# Antibody Fv mutations against an archaeal DUF1805 protein

The target was a DUF1805 domain-containing protein from Archaea.

Target sequence: MLIEQIPLENGCALGLRFEMQKYPLLVIRAEKGFLMCGYLNVSAAETLGDVAVKVKGVQSFGDMLKATVVEVTKFARELGVETGMTGREALEKMF

Starting Fv, numbered sequentially along each chain: VH: DVQLQESGPGLVKPSQSLSLTCTVTGYSHNPDYYINWIRQFPGNELEWMGYINSGGNTKYNPSLKSRISITRDTSKNQFFLQLNPVTTEDTATYYCAREKDTTELFEYWGQGTLVTVSA VL: DIKMTQSPSLMSASPGEKVTMTCSASSSVETVYWYQQKPRSSPKPWIYLTKKLASGVPARFSGSGSGTSYSLTISSMEAEDAATYYCQQDRYGPYTFGAGTKLEIK

Folding the sequences together gives this model.
Amino acid sequence: MLIEQIPLENGCALGLRFEMQKYPLLVIRAEKGFLMCGYLNVSAAETLGDVAVKVKGVQSFGDMLKATVVEVTKFARELGVETGMTGREALEKMF
Amino acid sequence: DVQLQESGPGLVKPSQSLSLTCTVTGYSHNPDYYINWIRQFPGNELEWMGYINSGGNTKYNPSLKSRISITRDTSKNQFFLQLNPVTTEDTATYYCAREKDTTELFEYWGQGTLVTVSA
Amino acid sequence: DIKMTQSPSLMSASPGEKVTMTCSASSSVETVYWYQQKPRSSPKPWIYLTKKLASGVPARFSGSGSGTSYSLTISSMEAEDAATYYCQQDRYGPYTFGAGTKLEIK
């Protein structure tokens, strides 16, 4: 398991990497929400009222930051997060 | 600490293939990486050529189009640059550099290897 | 491609002088990186994310800027600061570098 501080322009996020069997579980948490990898379920985050966004096809924190956001929750959209942004751009709106 | 070293032929003829190896040694706590190839021309201009990441994904500078290939042998911690075909304009010092995945800073650079393309 | 333009291309400073060099992007970028290179050496990481100092970089160095306009400042020139400084962006298109500012000691 790896926990890493990830400096961004608008704040410092916290990255969590947990080794599953073949691919890592990855999460990067900002102040107001989080970026999830393909292992996690956006519908669950939506039901919980989370500010959350999802990227796919990622195996590192760097991949997460460079990847294109494919799903967003309602509360993430209220912060100006949209699909098509990079993970980094989405996280920057969550401070 | 991480060390990188470039190796390969210092002289290549025009129209042939340039092949270089980056050997990475040392310990990194984070297993994730982006290994970049960057070259420096005789006038000191730097050009990013492309990278390969820990997942095996590549990205290339469009100016190099289909001439460039970056591959790896994870069992030997080696990374390979191929540029084919070359012209005299490809004469440069070639560096490999390890990009920190979260900041995108080129933290570790090899010492560089000069490649001259000459008839 | 984003063109990074550094100015001046060559400058000199006496010990103790304040030094400022600039890096201008052809369109807005989020951030820039700076590298220091001395003769016969590879570039060294110097400043990242516009203003954060890389490991081992003296506190007299600082970076600033936003959008299309960025700068590197040395508050008090020292002889060891004589080098070429390159700015770089990696947010849009291929990663691109400026042509460098060569800083000499008087």
């Amino acid at each position: 398991m790896l926990i890493e501080q990830i400096p961004l322009e608008n704040g410092c996020a916290l990255g969590l990497r947990f080794e599953m069997q073949k691919y890592p579980l990855l999460v990067i948490r900002a102040e107001k929400g989080f970026l999830m990898c393909g292992y996690l379920n956006v519908s669950a985050a939506e039901t919980l009222g989370d500010v959350a966004v999802k990227v796919k096809g990622v195996q590192s924190f760097g991949d997460m930051l460079k990847a294109t956001v494919v799903e967003v929750t309602k509360f993430a959209r209220e912060l100006g997060v949209e699909t098509g942004m990079t993970g980094r751009e989405a996280l920057e709106k969550m401070f | 600490d991480v060390q990188l070293q470039e190796s390969g032929p210092g002289l290549v003829k025009p129209s042939q293939s340039l092949s270089l190896t980056c050997t990475v040694t040392g310990y990194s706590h984070n297993p994730d990486y982006y290994i970049n190839w960057i070259r420096q021309f005789p006038g000191n201009e730097l050009e990013w050529m492309g990278y390969i990441n820990s997942g095996g994904n590549t990205k290339y500078n469009p100016s190099l189009k289909s001439r460039i290939s970056i591959t790896r042998d994870t069992s030997k911690n080696q990374f390979f640059l191929q540029l084919n075909p070359v012209t005299t304009e490809d004469t440069a010092t070639y560096y490999c550099a390890r990009e920190k995945d979260t900041t995108e800073l080129f933290e570790y650079w090899g010492q560089g290897t000069l490649v001259t393309v000459s008839a | 491609d984003i063109k990074m333009t550094q100015s001046p291309s060559l400058m000199s400073a006496s010990p103790g002088e304040k030094v400022t060099m600039t890096c201008s992007a052809s369109s807005s970028v989020e951030t820039v990186y700076w590298y220091q290179q001395k003769p016969r050496s590879s570039p060294k990481p110097w400043i990242y994310l516009t203003k954060k100092l890389a490991s081992g970089v003296p506190a007299r160095f600082s970076g600033s800027g936003s959008g299309t306009s960025y700068s590197l400042t040395i508050s008090s020139m020292e002889a060891e600061d004589a080098a070429t400084y390159y700015c770089q962006q990696d947010r849009y298109g291929p990663y691109t570098f400026g042509a460098g500012t060569k800083l000499e000691i008087k």

All structures and binding effects here were computed, and none was measured in an experiment.

## CDR-H1 and the edges of the site

Step 1 paired VH N30I with VL Y92W. VH Asn30 had hydrogen-bonded to target Glu4, while VL Tyr92 only grazed target Glu89. Predicted affinity was lower, and the model could not place the variant reliably. Isoleucine cannot make that hydrogen bond, though either mutation may have been responsible.

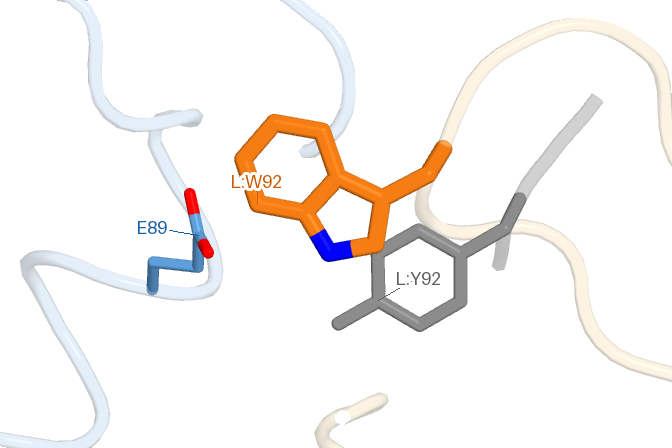
VL Y92W beside target Glu89, with the old side chain gray, the new one orange and target residues blue. Only one of the repeated predictions is pictured each time, with dashes for its possible hydrogen bonds; some don't hold up in repeat predictions, and the text doesn't count them.

Step 2 tried VL K52N, replacing a CDR-L2 lysine that rested against target Pro7. This was predicted to be harmful and left the pose uncertain. Asparagine may have been too short to keep the contact.

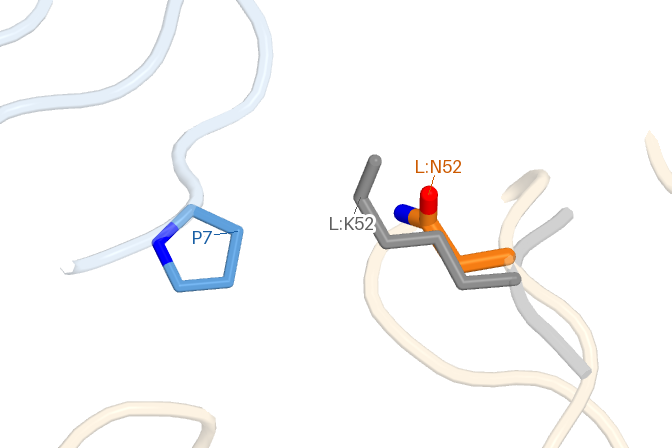
VL K52N near target Pro7.

Step 3 combined VH Y34K and K100Y. VH Tyr34 had packed on the target's Gly62 and Lys66 and hydrogen-bonded to Asp63, and VH Lys100 formed a salt bridge with target Glu4. The pair was predicted to be very damaging, with no dependable pose. Losing both sets of contacts and bringing a lysine near target Lys66 probably contributed.

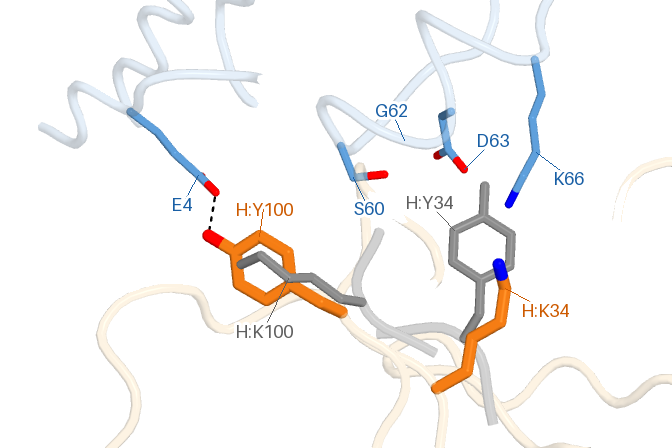
VH Y34K and K100Y with target Glu4, Gly62, Asp63 and Lys66.

## CDR-H3 and the light-chain loops

Step 4 brought together VH T102R and VL E30S, T31Y and K52N. VH Thr102 had hydrogen-bonded to the target's Glu4 and Arg88 and packed on Ile6 and Phe61. VL Glu30 sat near the like-charged target Glu89, VL Thr31 hydrogen-bonded to target Glu9, and VL Lys52 touched target Pro7. The variant was predicted to bind better and became the baseline.

The pose shifted. VH Arg102 took over the salt bridge to target Glu4 from VH Lys100, kept its backbone bond to target Arg88, and lay against target Phe61, Gly62 and Leu65. VL Ser30 hydrogen-bonded to target Thr86 and Glu89, VL Tyr31 packed on target Arg88 and Glu89, and VL Asn52 bonded to target Glu9. Better charge matching plausibly helped, but no single mutation can take the credit. VL K52N, unfavorable alone, had found a different partner in this setting.

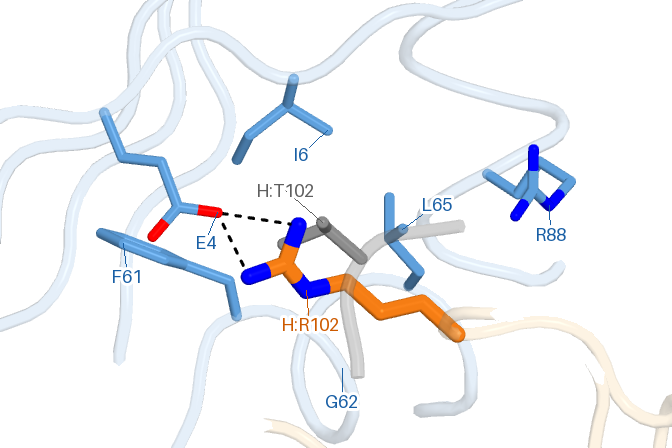
VH T102R among target Glu4, Phe61, Gly62, Leu65 and Arg88.

Step 5 made VL N52G, removing the side chain bonded to target Glu9. By the model, the variant was much less likely to bind, and it had no settled pose. The lost bond or a more flexible CDR-L2 could explain this.

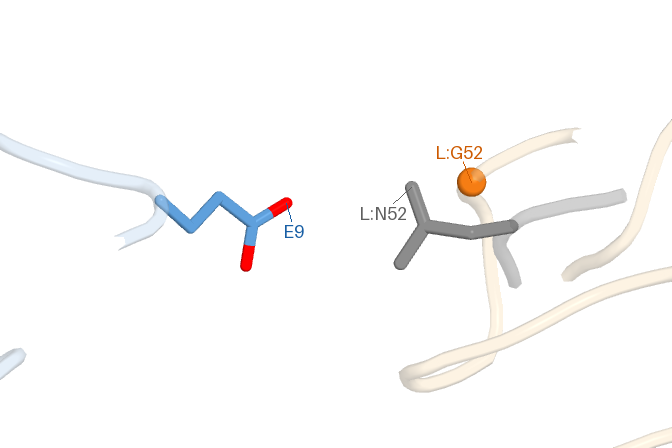
VL N52G next to target Glu9.

Step 6 changed VH Y34W and E104A along with VL S30K and Y95N. VH Tyr34 had contacted the target's Ser60, Gly62, Asp63 and Lys66, and VL Ser30 its Thr86 and Glu89. VH Glu104 and VL Tyr95 only brushed target Lys66. Predicted affinity fell sharply, and no reliable complex emerged. Tryptophan is bulkier than tyrosine and lacks its hydroxyl, a possible cause among the four changes.

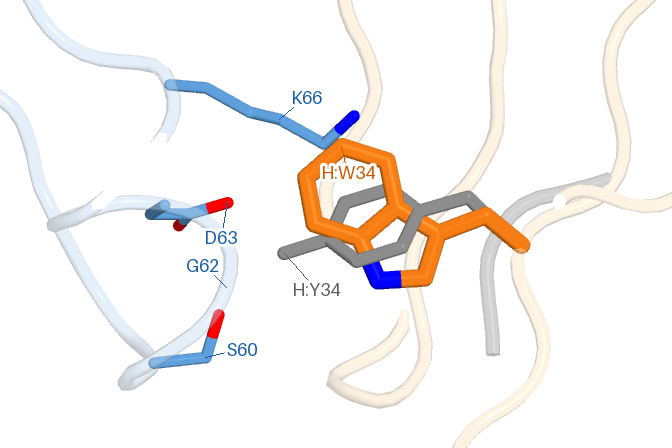
VH Y34W, overlaid on the earlier pose, with target Ser60, Gly62, Asp63 and Lys66.

Step 7 was VH D101W, at a CDR-H3 aspartate that no longer had a stable target contact. It was predicted to be advantageous and was carried forward. The indole packed against the target's Ile6, Phe61, Gly62 and Leu65, and VL Lys51 gained a salt bridge to target Glu9. Covering this nonpolar patch with a broad ring likely outweighed the loss of hydrogen bonds to target Gln59 and Ser60.

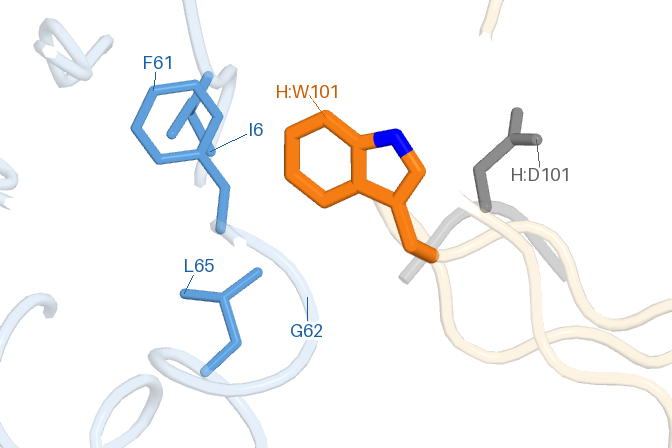
VH D101W with target Ile6, Phe61, Gly62 and Leu65.

## Around target Asp63 and Lys66

Step 8 introduced VH N53L, N57G and E99S with VL S30N. VH Asn53 had hydrogen-bonded to target Asp63, VH Asn57 lightly touched target Gln59 and Asp63, VH Glu99 paired with target Lys66, and VL Ser30 bonded to target Glu89. This set was predicted to bind far worse.

In a shifted pose, VH Leu53 packed on target Asp63, Lys66 and Ala67, VH Gly57 made a backbone bond with the target's own Gly57, and VL Asn30 touched target Glu9. VH Ser99 had no lasting partner, and VH Tyr34 lost its hold on target Gly62 and Asp63. New CDR-H2 bonds apparently could not replace the original polar network.

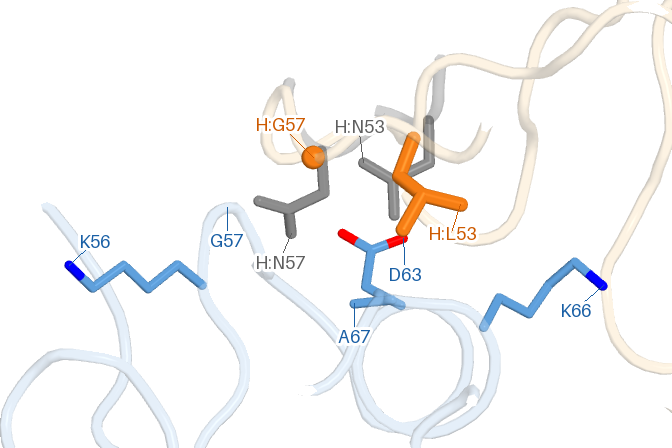
VH N53L and N57G, with the old binder overlaid on the new pose, near target Gly57, Asp63, Lys66 and Ala67.

Step 9, VH Y51L with E99R, altered two neighbors of target Lys66: a tyrosine packed against it and the glutamate salt-bridged to it. The combination was predicted to be strongly harmful. VH Leu51 lost contact, VH Arg99 put a positive charge beside the target lysine, and VH Tyr34 and VL Tyr95 lost their contacts with that lysine too. Repulsion is a likely reason, although it was not tested separately.

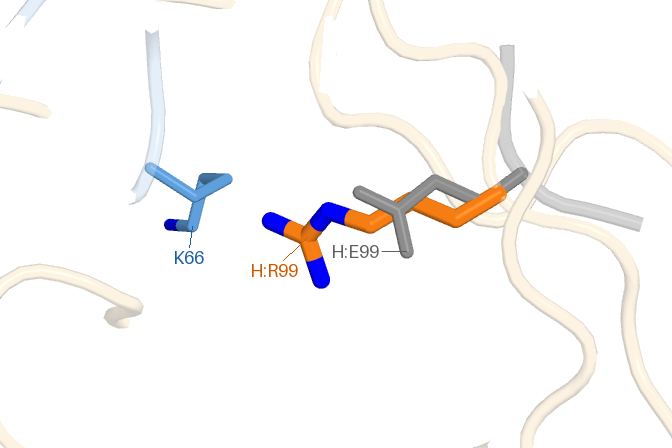
VH E99R beside target Lys66.

## The CDR-H3 tip and the VL side of the interface

Step 10 combined VH N53Y and W101M with VL L49D and K51H. The old residues had, respectively, bonded to target Asp63, covered the nonpolar patch, packed on target Arg88 and salt-bridged to target Glu9. Predicted affinity was far lower, and the placement was uncertain. With four contacts disturbed together, the cause could not be singled out.

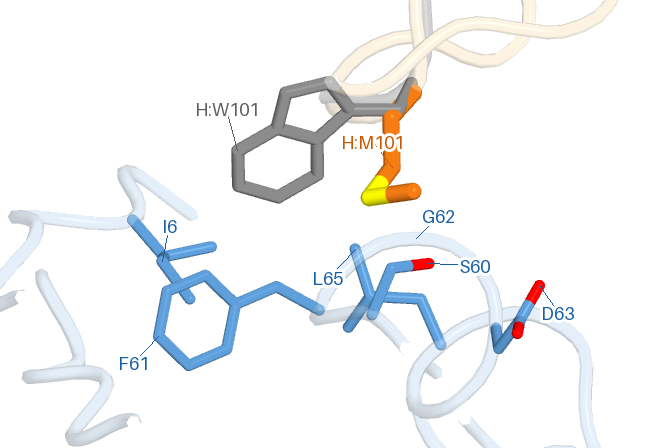
VH W101M, overlaid on the earlier pose, with target Ile6, Phe61, Gly62 and Leu65.

Step 11 tested VH W101M alone, replacing the ring that lay on target Ile6, Phe61, Gly62 and Leu65. This too was predicted to be highly damaging, again without a trustworthy pose. Methionine is nonpolar but narrow and flexible, so the patch seemed to reward shape as well as hydrophobicity.

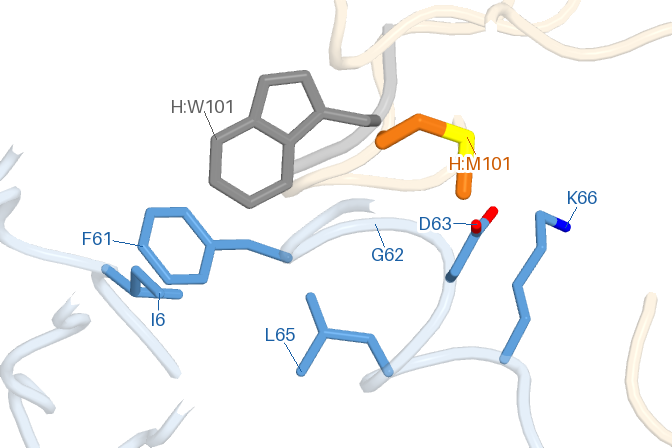
VH W101M facing target Ile6, Phe61, Gly62 and Leu65.

Step 12 made VL D90N and G93Y in CDR-L3, where neither old residue consistently touched the target. The model rated this variant much more likely to bind, and it became the baseline. VL Asn90 still made no steady contact, and VL Tyr93 merely grazed target Lys66. Between them, VL Arg91 gained a hydrogen bond to the backbone of target Gly84 and packing on target Thr86. The mutations may have reshaped or steadied the loop, since their own contacts do not explain the gain.

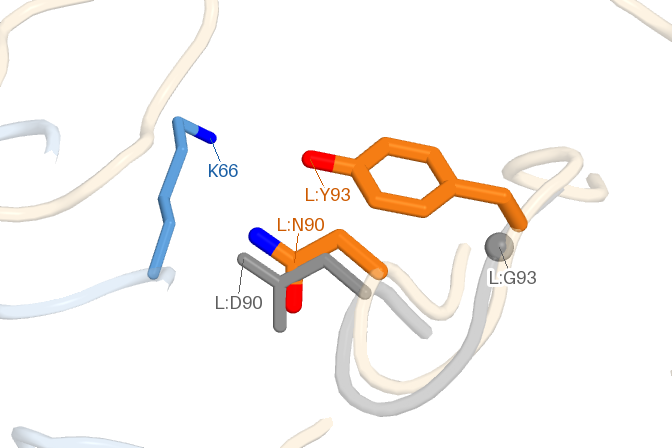
VL G93Y and D90N with target Lys66.

Step 13 joined VH W101D to VL S30L, Y31S and K51S. These replaced the ring on the nonpolar patch and the VL contacts with target Glu89, Arg88 and Glu9, in that order. The variant was predicted to bind much worse and could not be placed with confidence, probably because contacts were stripped from both chains at once.

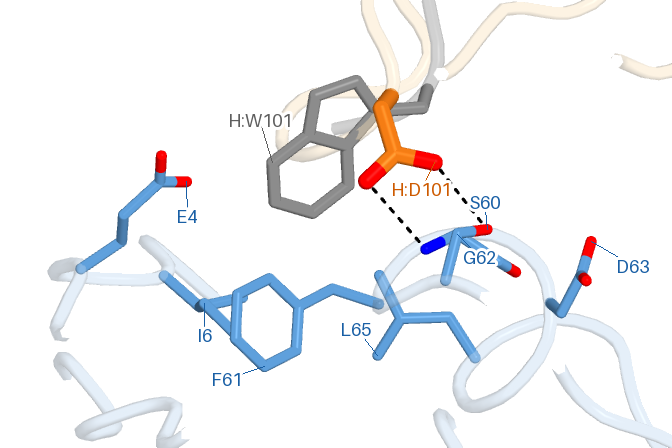
VH W101D near target Glu4, Ile6, Phe61, Gly62 and Leu65.

Step 14 tried VL S30R and Y95R, at residues hydrogen-bonded to target Glu89 and Lys66, respectively. Predicted affinity dropped steeply. VL Arg30 packed on target Glu89 without forming a salt bridge, VL Arg95 sat near the like-charged target Lys66, and VL Arg91 lost target Gly84 and Thr86. As in step 9, a positive charge beside that lysine may have been costly.

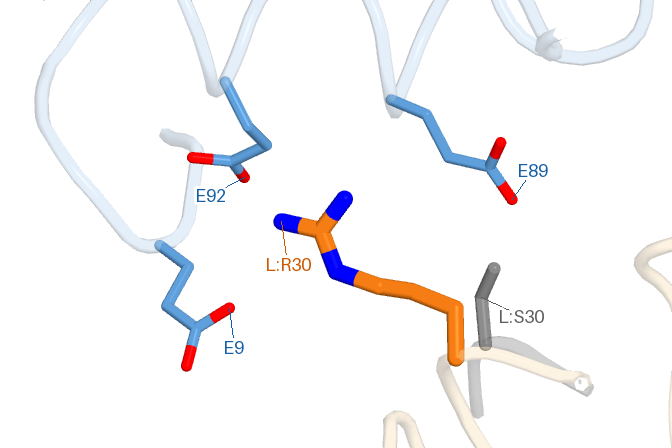
VL S30R with target Glu9, Glu89 and Glu92.

Step 15 comprised VH P31Q, S54Q and T103E plus VL L49V. VH Pro31 and Ser54 had no regular target contact, VH Thr103 skimmed target Arg88, and VL Leu49 packed on it. The set was predicted to be harmful. Neither glutamine engaged the target, VH Glu103 gained no salt bridge, and VL Val49 touched target Glu9 instead. The lost leucine packing may have mattered, but the contacts give no clear explanation.

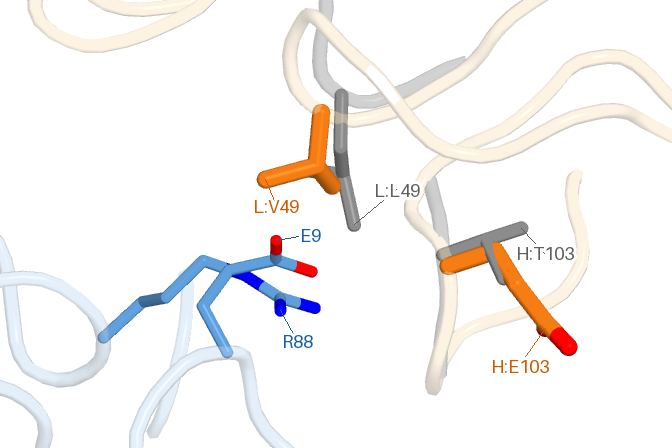
VL L49V and VH T103E with target Glu9 and Arg88.

Step 16 made VH W101D alone, taking the ring off target Ile6, Phe61, Gly62 and Leu65. The variant was predicted to bind worse. VH Asp101 sat near the like-charged target Glu4, while VH Arg102 moved onto target Phe61 and Leu65, perhaps compensating in part. The penalty was smaller than in step 13, suggesting that the VL mutations there had added to the damage.

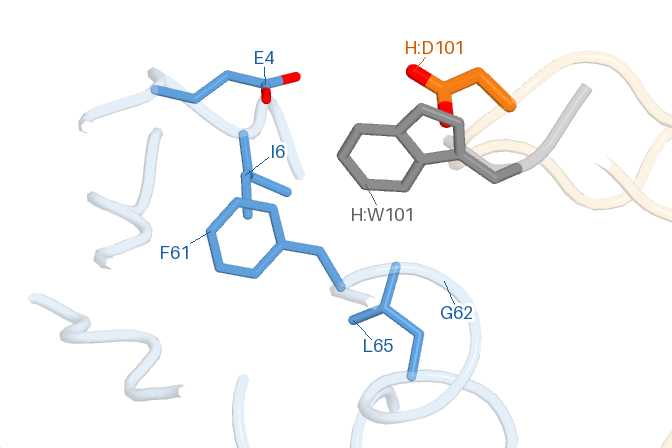
VH W101D with target Glu4, Ile6, Phe61, Gly62 and Leu65.

## The whole interface

The best design was the step 12 baseline, carrying VH D101W and T102R with VL E30S, T31Y, K52N, D90N and G93Y. It had a confidently modelled interface and was predicted to bind far better than the starting Fv.

Final sequence: VH: DVQLQESGPGLVKPSQSLSLTCTVTGYSHNPDYYINWIRQFPGNELEWMGYINSGGNTKYNPSLKSRISITRDTSKNQFFLQLNPVTTEDTATYYCAREKWRTELFEYWGQGTLVTVSA VL: DIKMTQSPSLMSASPGEKVTMTCSASSSVSYVYWYQQKPRSSPKPWIYLTKNLASGVPARFSGSGSGTSYSLTISSMEAEDAATYYCQQNRYYPYTFGAGTKLEIK

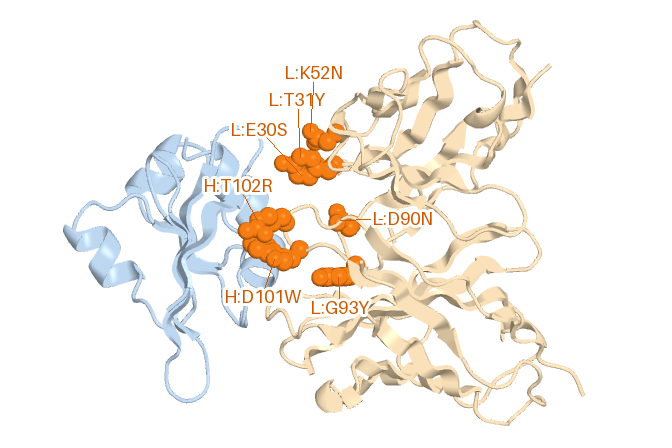
The final complex, with the target pale blue, the binder pale orange and side chains that differ from the start as orange spheres.

The predictions favored a broad aromatic ring at VH 101 over the target's Ile6, Phe61, Gly62 and Leu65, with VH Arg102 beside it pairing with target Glu4. Around target Asp63 and Lys66, they favored keeping the hydrogen-bonding VH Tyr34, VH Asn53 and VL Tyr95, and the acidic VH Glu99. Target Arg88 was served by VH Glu104 and by packing from VL Tyr31 and Leu49, target Glu89 by the small polar VL Ser30 and basic VL Arg91, and target Glu9 by VL Lys51. Asparagine was preferred to glycine at VL 52, and the VL Asn90 and Tyr93 pair was favored despite little direct contact.

The predictions argued against methionine or aspartate at VH 101. With less certainty, because those mutations came in groups, they also disfavored positive charges near target Lys66, an acid near target Glu89, and replacing the residues that hydrogen-bond to target Asp63.